Side-chain swaps in a minibinder against a CipC-like protein

The target was the CipC-like antibiotic response protein from saccharomyceta.

Target sequence: MFGWDDAQSSYDNVQQQSDNTGSLTHEVVGGAAAFGAMKYFEDRQRKEGKPVSHAFAKEMIAGFAGAEVDKLAETKGEDAWDSFEAKRVAKQNAEQLYDQQYGGQDQYDPNAQGQHDSLNNY

Starting minibinder: SSESEKMLDSVFGMTDEEVRELAELFKNEPDQAEILKEGIRENWDKMSDEQRRKADLLLRVYNQ

The two are predicted to dock like this:
Amino acid sequence: MFGWDDAQSSYDNVQQQSDNTGSLTHEVVGGAAAFGAMKYFEDRQRKEGKPVSHAFAKEMIAGFAGAEVDKLAETKGEDAWDSFEAKRVAKQNAEQLYDQQYGGQDQYDPNAQGQHDSLNNY
Amino acid sequence: SSESEKMLDSVFGMTDEEVRELAELFKNEPDQAEILKEGIRENWDKMSDEQRRKADLLLRVYNQ
């Protein structure tokens, strides 16, 4: 089961060992992209300070996750992993992270619940 | 801005069907829609023809 510890580990792996593309799989890339997407979403939405629906949040996070995979492919080489599978995994993982953090709420509300602690040092 | 650029990159990576779905969701998020419209305006001269096409698709569905 994919979770916040997995996402943080994948992100750290990609950021700290960026020159070693031989160890990057579409699962690791997908985990890292999901974490990055959540970080960007949280930064964006908490700057705004306004609630949004779960449907809007999930669609934005999925789009951000896909864009993160594209960005990594530009810097690491698309041939290092299956980008189609990496995008699929990244979007699925991002939605799982969102649901783990906010699934108990009626909507995303930055004033009702804080972001996951793993994001605080990024 | 960096916020606008990342939102646009997200949109540019979507299929046309995904853009249509996102546009419908923006109808319920007017504050977010204004941020996106400003991002499109600020970056229009830097967009490729395909990027402009997707931005136009999003705006057209949003305004329907």
């Amino acid at each position: 089961m994919f979770g916040w510890d997995d996402a943080q580990s994948s992100y750290d792996n990609v950021q700290q060992q960026s020159d070693n593309t031989g160890s990057l799989t579409h699962e690791v890339v997908g985990g890292a992209a999901a974490f990055g997407a959540m970080k960007y979403f949280e930064d964006r939405q908490r700057k705004e300070g306004k609630p949004v629906s779960h449907a809007f949040a999930k669609e934005m996070i999925a789009g951000f996750a896909g864009a993160e995979v594209d960005k990594l492919a530009e810097t690491k080489g698309e041939d290092a992993w299956d980008s189609f599978e990496a995008k699929r995994v990244a979007k699925q993982n991002a939605e799982q992270l969102y649901d783990q953090q906010y699934g108990g709420q009626d909507q995303y509300d930055p004033n009702a619940q804080g972001q996951h602690d793993s994001l605080n040092n990024y | 801005s960096s916020e606008s650029e990342k939102m646009l990159d997200s949109v540019f990576g979507m299929t046309d069907e995904e853009v249509r779905e996102l546009a419908e969701l923006f109808k319920n998020e007017p504050d977010q829609a204004e941020i996106l419209k400003e991002g499109i305006r600020e970056n229009w001269d830097k967009m490729s023809d395909e990027q402009r096409r997707k931005a136009d698709l999003l705006l057209r569905v949003y305004n329907q």

All structures and binding effects described here were predicted by computation, and none was measured.

1. The swap K6→I, in the binder's first helix, was computed to be strongly unfavorable against the starting sequence. The lysine had rested against target Y40, whereas the isoleucine candidate had no reliable placement on the target. A short, branched side chain may have been a poor substitute for one long enough to lie along an aromatic ring.

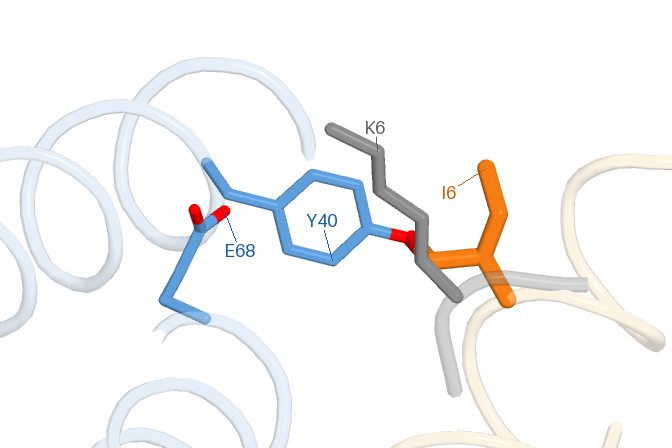
Binder K6→I near target Y40 and E68, with the old side chain in gray, the new one in orange and target residues in blue. Each close-up shows one of several predicted models, with close polar atoms joined by dashes; a bond that most other predictions lack is treated as absent in the text.

2. Pairing D9→A with D31→E was predicted to be neutral, and neither swap was kept. Binder position 9 only grazed target A67 with either side chain. In the third helix, E31 preserved the salt bridge that D31 had made with target K50, suggesting that either acid could reach it. Binder M7 also gained a contact with target R44.

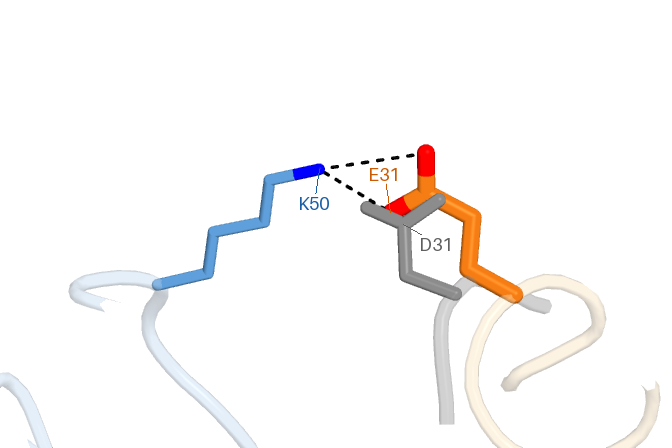
Binder D31→E beside target K50.

3. With S10→K, the candidate came out far behind in the prediction. The first-helix serine had sat against target G63 and F64, and no convincing complex emerged with lysine there. Glycine lets a neighboring helix approach closely, which probably left little room for a long, charged side chain.

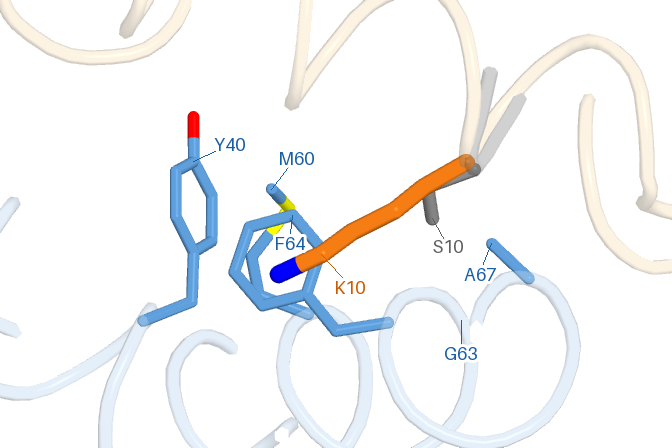
Binder S10→K overlaid on the earlier pose, with target Y40, M60, G63, F64 and A67.

4. At the same position, S10→A was computed to be favorable. Alanine kept the contacts with target G63 and F64, while binder M7 picked up target R44. The likely explanation was that alanine fitted the same small space, favored a helix more than serine did, and put no hydroxyl against a nonpolar surface. This candidate became the parent sequence, the basis for further swaps and comparisons.

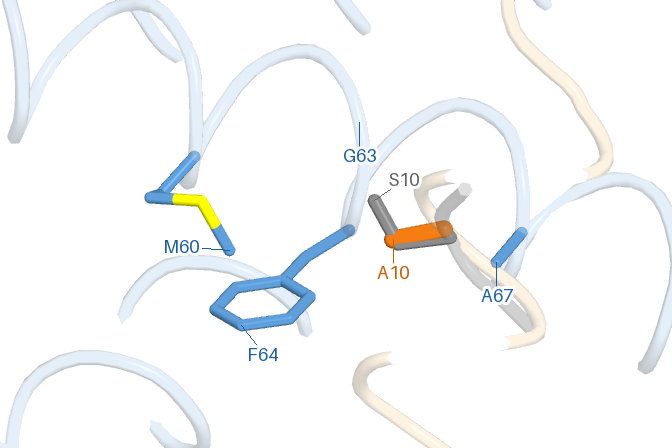
Binder S10→A with target M60, G63, F64 and A67.

5. In the second helix, F26→W was predicted to be deleterious. Phenylalanine had leaned on target F56. Tryptophan kept that contact and also reached target M60, while binder M14 gained a contact with target G63. These additions did not explain the setback, and F26 stayed.

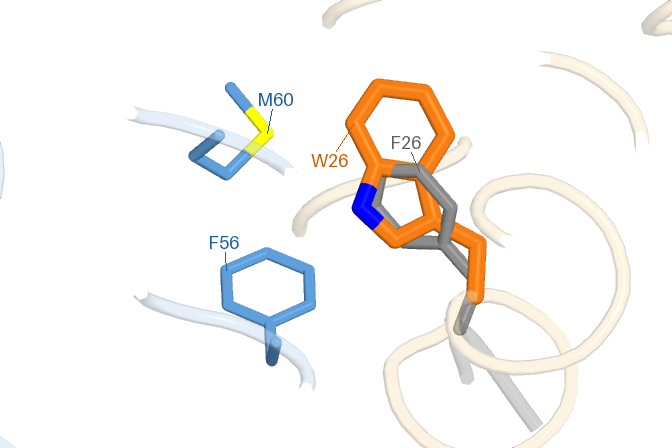
Binder F26→W next to target F56 and M60.

6. Q32→I, in the third helix, came out far behind the parent sequence in the prediction. Glutamine had hydrogen-bonded to target R44 while lying against target V52 and F56, but the new candidate could not be placed with confidence. Isoleucine has no amide and branches close to the backbone, so either polarity or shape could have mattered.

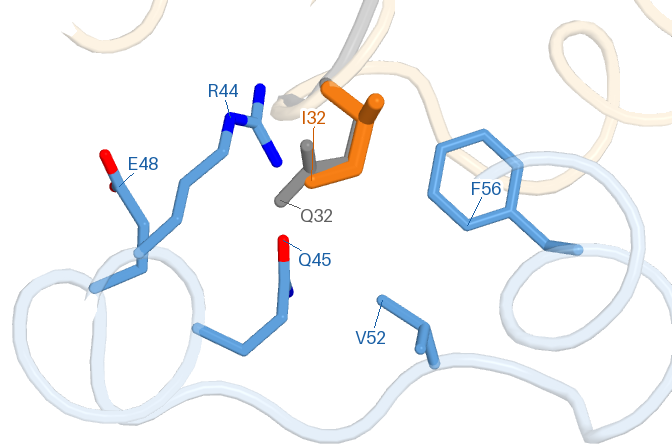
Binder Q32→I overlaid on the earlier pose, with target R44, Q45, E48, V52 and F56.

7. The loop swap E29→K was computed to be highly unfavorable. Glutamate had touched target V52 and F56 and hydrogen-bonded to the backbone of target S53. With lysine, no dependable binding arrangement remained. Reversing the charge may have unsettled this edge of the interface, although there were no new contacts to show how.

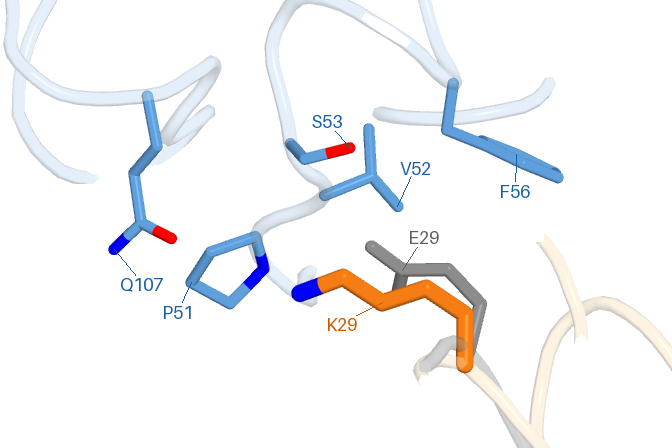
Binder E29→K overlaid on the earlier pose, near target P51, V52, S53 and F56.

8. Together, T15→S and E17→D came out about level in the prediction and were not carried forward. Binder position 15 lay in a loop and position 17 in the second helix, and neither engaged the target consistently before or after. Both swaps conserved the side chain's chemistry, which presumably made them easy to tolerate.

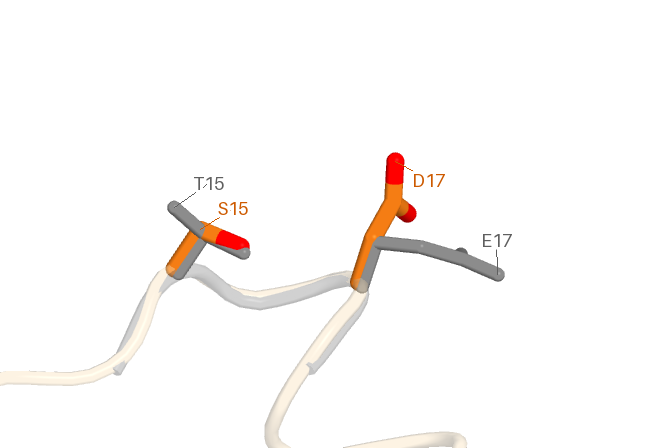
Binder T15→S and E17→D, with no target residue near enough to draw.

9. A10→F was predicted to be strongly deleterious. Alanine had nestled against target G63 and F64, whereas phenylalanine touched target Y40, F64 and A67. The loss of the glycine contact suggested that the ring could not fit where the methyl group had, so being hydrophobic was apparently not enough here.

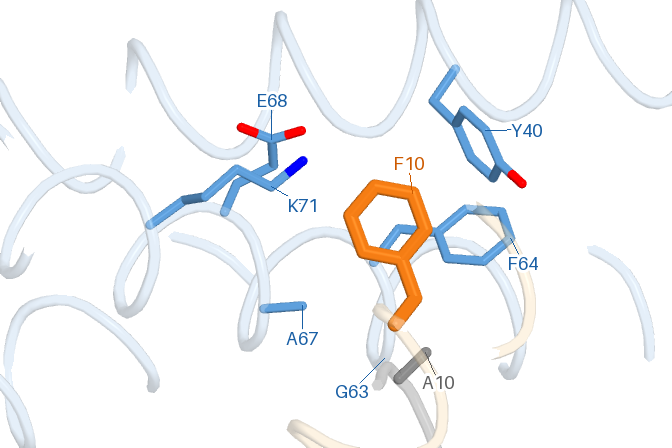
Binder A10→F among target Y40, G63, F64 and A67.

10. The candidate carrying E21→R and E29→D came out ahead in the prediction. In the second helix, binder E21 had held a negative charge near target E59, and arginine replaced that pairing with a salt bridge and side-chain packing. The shorter D29 gave up the loop's contacts with target V52, S53 and F56. Elsewhere, binder E3 moved its backbone hydrogen bond from target Y40 to R44 and touched target K47, binder K6 reached target R44, and binder L25 left target E59. Turning repulsion into attraction was a plausible source of the gain, but neither swap was tested alone. Both entered the parent sequence.

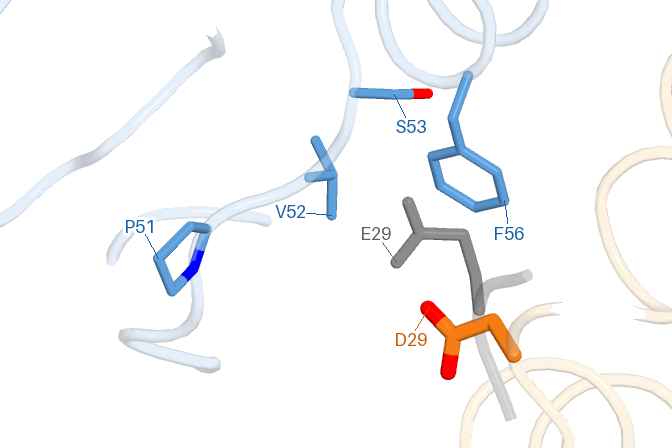
Binder E29→D with target P51, V52, S53 and F56.

11. E18→Q, in the second helix, was computed to be unfavorable. Glutamate had lain against target K91 and formed a salt bridge with it, while glutamine managed only a hydrogen bond. Binder E3 also lost touch with target K47. The swap did remove a negative charge near target E59, but the attraction to the lysine seemed to be worth more than that relief.

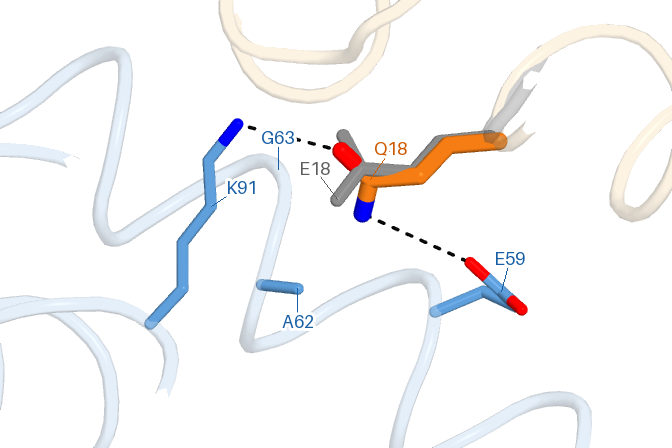
Binder E18→Q near target E59, A62, G63 and K91.

12. For A10→Y, the predicted effect was severely deleterious. Alanine had contacted target M60, G63 and F64. Tyrosine instead met target Y40, F64, A67 and E68, hydrogen-bonding to E68. Meanwhile, binder E3 and K6 lost target R44, and binder D9 lost its hydrogen bond to target Y40. As with phenylalanine, the bulk probably disturbed the seating of the first helix.

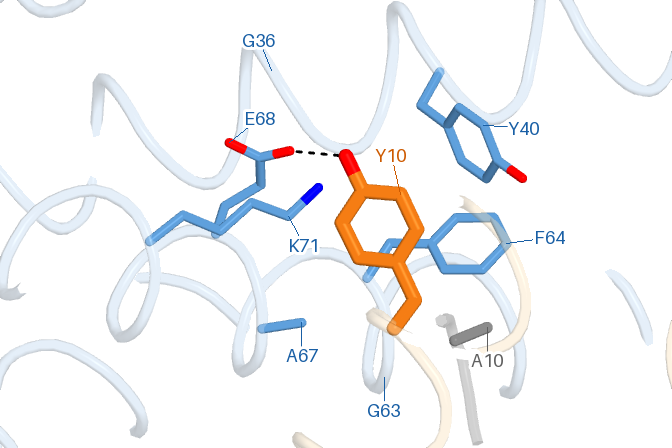
Binder A10→Y among target Y40, G63, F64, A67 and E68.

13. K6→Y was predicted to be beneficial and joined the parent sequence. Lysine had touched target Y40 and R44. Tyrosine kept both, extended to target M60 and F64, and hydrogen-bonded to target Q45. Nearby, binder S2 took over from E3 in making a backbone hydrogen bond with target R44, while binder E3 and M7 lost their packing with target K47 and R44, respectively. A flat ring with a polar tip appeared to suit this mixed surface in a way that isoleucine had not.

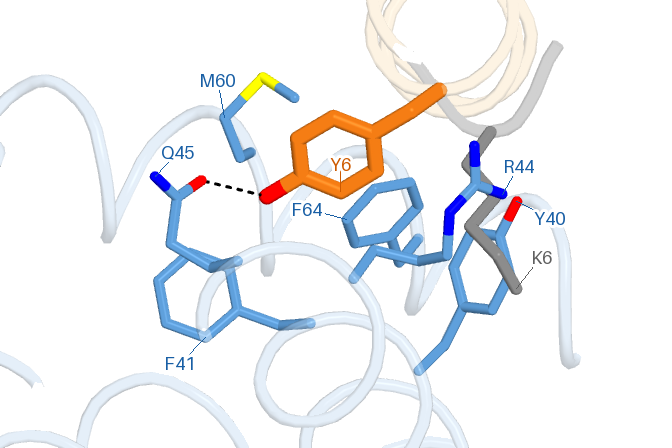
Binder K6→Y with target Y40, F41, R44, Q45, M60 and F64.

14. The Y6→R candidate came out far behind in the prediction. Of the tyrosine's partners, arginine retained only target Y40. Binder S2 and D9 lost their hydrogen bonds to the target and binder A10 shifted from target M60 to G63, although binder Q32 regained its bond to target R44. A charged group was probably a poor match for the nonpolar M60 and F64 patch, especially with the target's own R44 close by.

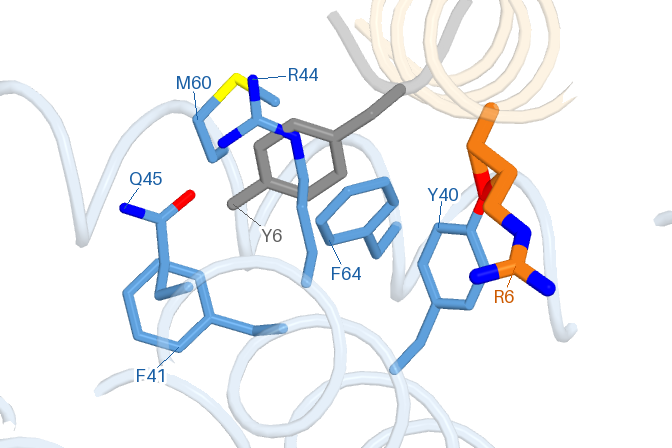
Binder Y6→R with target Y40, F41, R44, Q45, M60 and F64.

15. At the end of the first helix, G13→Q was computed to be very unfavorable. The backbone hydrogen bond to target K91 survived, and the new side chain lay against target G63, G66 and A67 while hydrogen-bonding to target D70 and K87. However, binder Y6 lost its contacts with target R44 and Q45, and binder S2 lost its bond to R44. Adding bulk at one end of the helix may have pried the other end out of position.

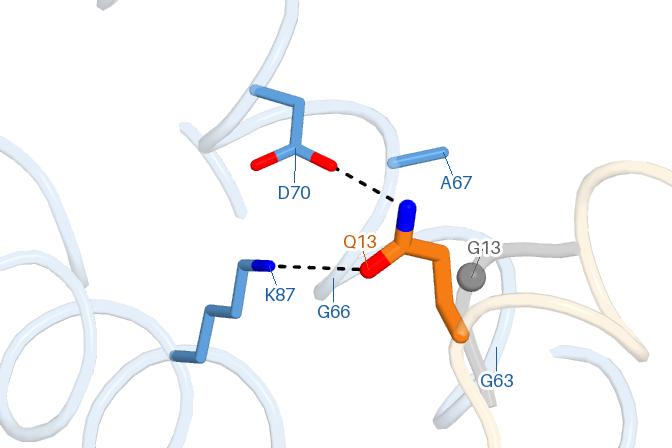
Binder G13→Q near target G63, G66, A67, D70 and K87.

16. D9→E was predicted to be neutral. The longer acid kept the hydrogen bond to target Y40 and added a salt bridge with target R44. The cost of ordering a more flexible side chain and stripping away its water may have offset that attraction. The parent sequence retained D9.

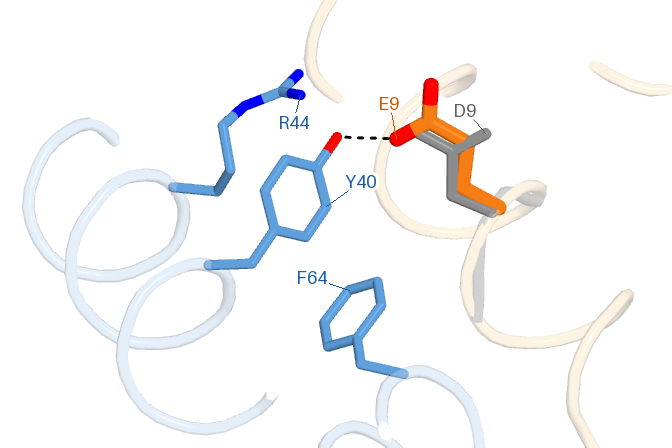
Binder D9→E beside target Y40, R44 and F64.

17. Combining A10→I with L22→E was computed to be strongly unfavorable. Binder A10 had rested on target M60 and F64, and L22 in the second helix on target F56, but the double swap yielded no trustworthy complex. Crowding at position 10 and a charge against an aromatic surface were both plausible causes, and this candidate could not separate them.

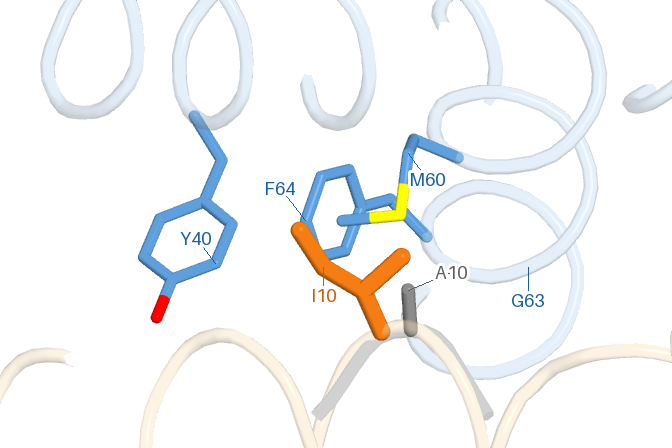
Binder A10→I overlaid on the earlier pose, with target Y40, M60, G63 and F64.

18. A10→L together with E18→D came out behind by a wide margin in the prediction. In the parent sequence, A10 had touched target M60 and F64, and E18 had formed a salt bridge with target K91. After the swaps, the binder's position was uncertain. Leucine may have been too large, aspartate too short to reach the lysine, or both.

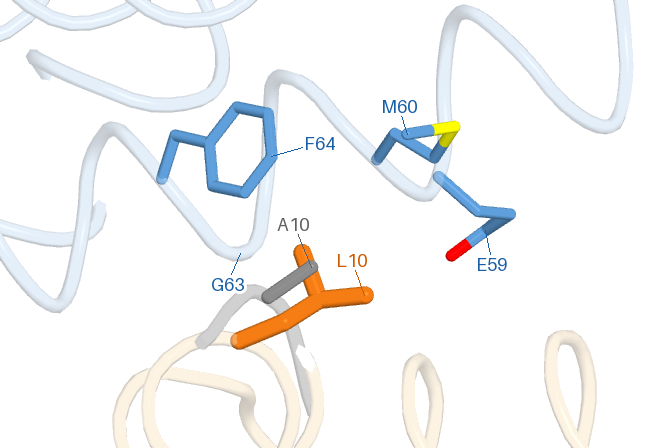
Binder A10→L near target E59, M60, G63 and F64.

19. The pair A10→S and E18→Q was predicted to be deleterious. Serine kept the contacts with target M60 and F64 and added a hydrogen bond to the M60 backbone. Glutamine still touched target K91 but could not form the salt bridge, and binder G13 lost its backbone bond to that lysine. Each swap's share was unresolved, though earlier single swaps had favored alanine at 10 and glutamate at 18.

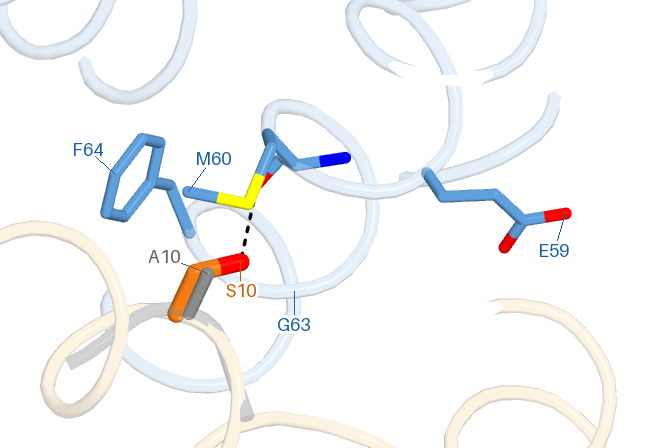
Binder A10→S near target E59, M60, G63 and F64.

The best design overall was candidate 13, which carried K6→Y, S10→A, E21→R and E29→D. It came out far ahead of the starting sequence in the prediction, and its interface was modelled with confidence.

Final sequence: SSESEYMLDAVFGMTDEEVRRLAELFKNDPDQAEILKEGIRENWDKMSDEQRRKADLLLRVYNQ

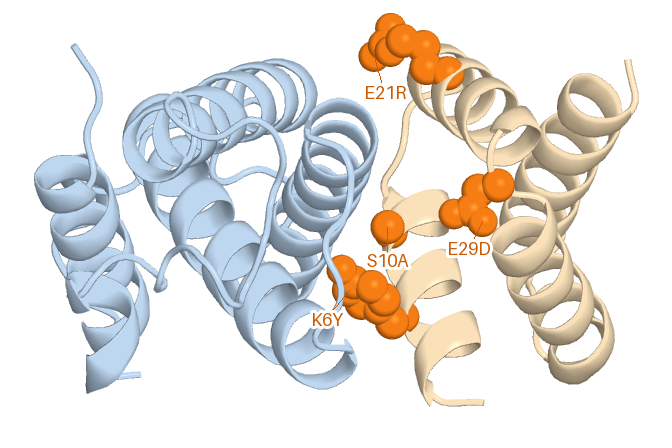
The whole final complex, with the target in pale blue, the binder in pale orange and the side chains that differ from the start as orange spheres.

Against this target, the predictions favored a first helix seated closely on the surface around target Y40, M60, G63 and F64. Binder position 6 did best with tyrosine, whose ring covered that patch while the residue also hydrogen-bonded to target Q45. Position 10 did best with alanine, ahead of serine, and every candidate with something larger there fell far behind. Glycine was likewise much preferred to glutamine at 13.

In the second helix, the predictions favored complementary charges: glutamate at 18 for target K91, and probably arginine at 21 for target E59, though it was tested only alongside E29→D. The hydrophobic binder residues L22, L25 and F26 covered target F56, with phenylalanine preferred to tryptophan at 26. Binder positions 9, 15, 17 and 31 tolerated the modest swaps tried. The predictions argued against isoleucine or arginine at 6, lysine at 29 and isoleucine in place of Q32, and against added bulk at 10 or 13 even when it brought new contacts.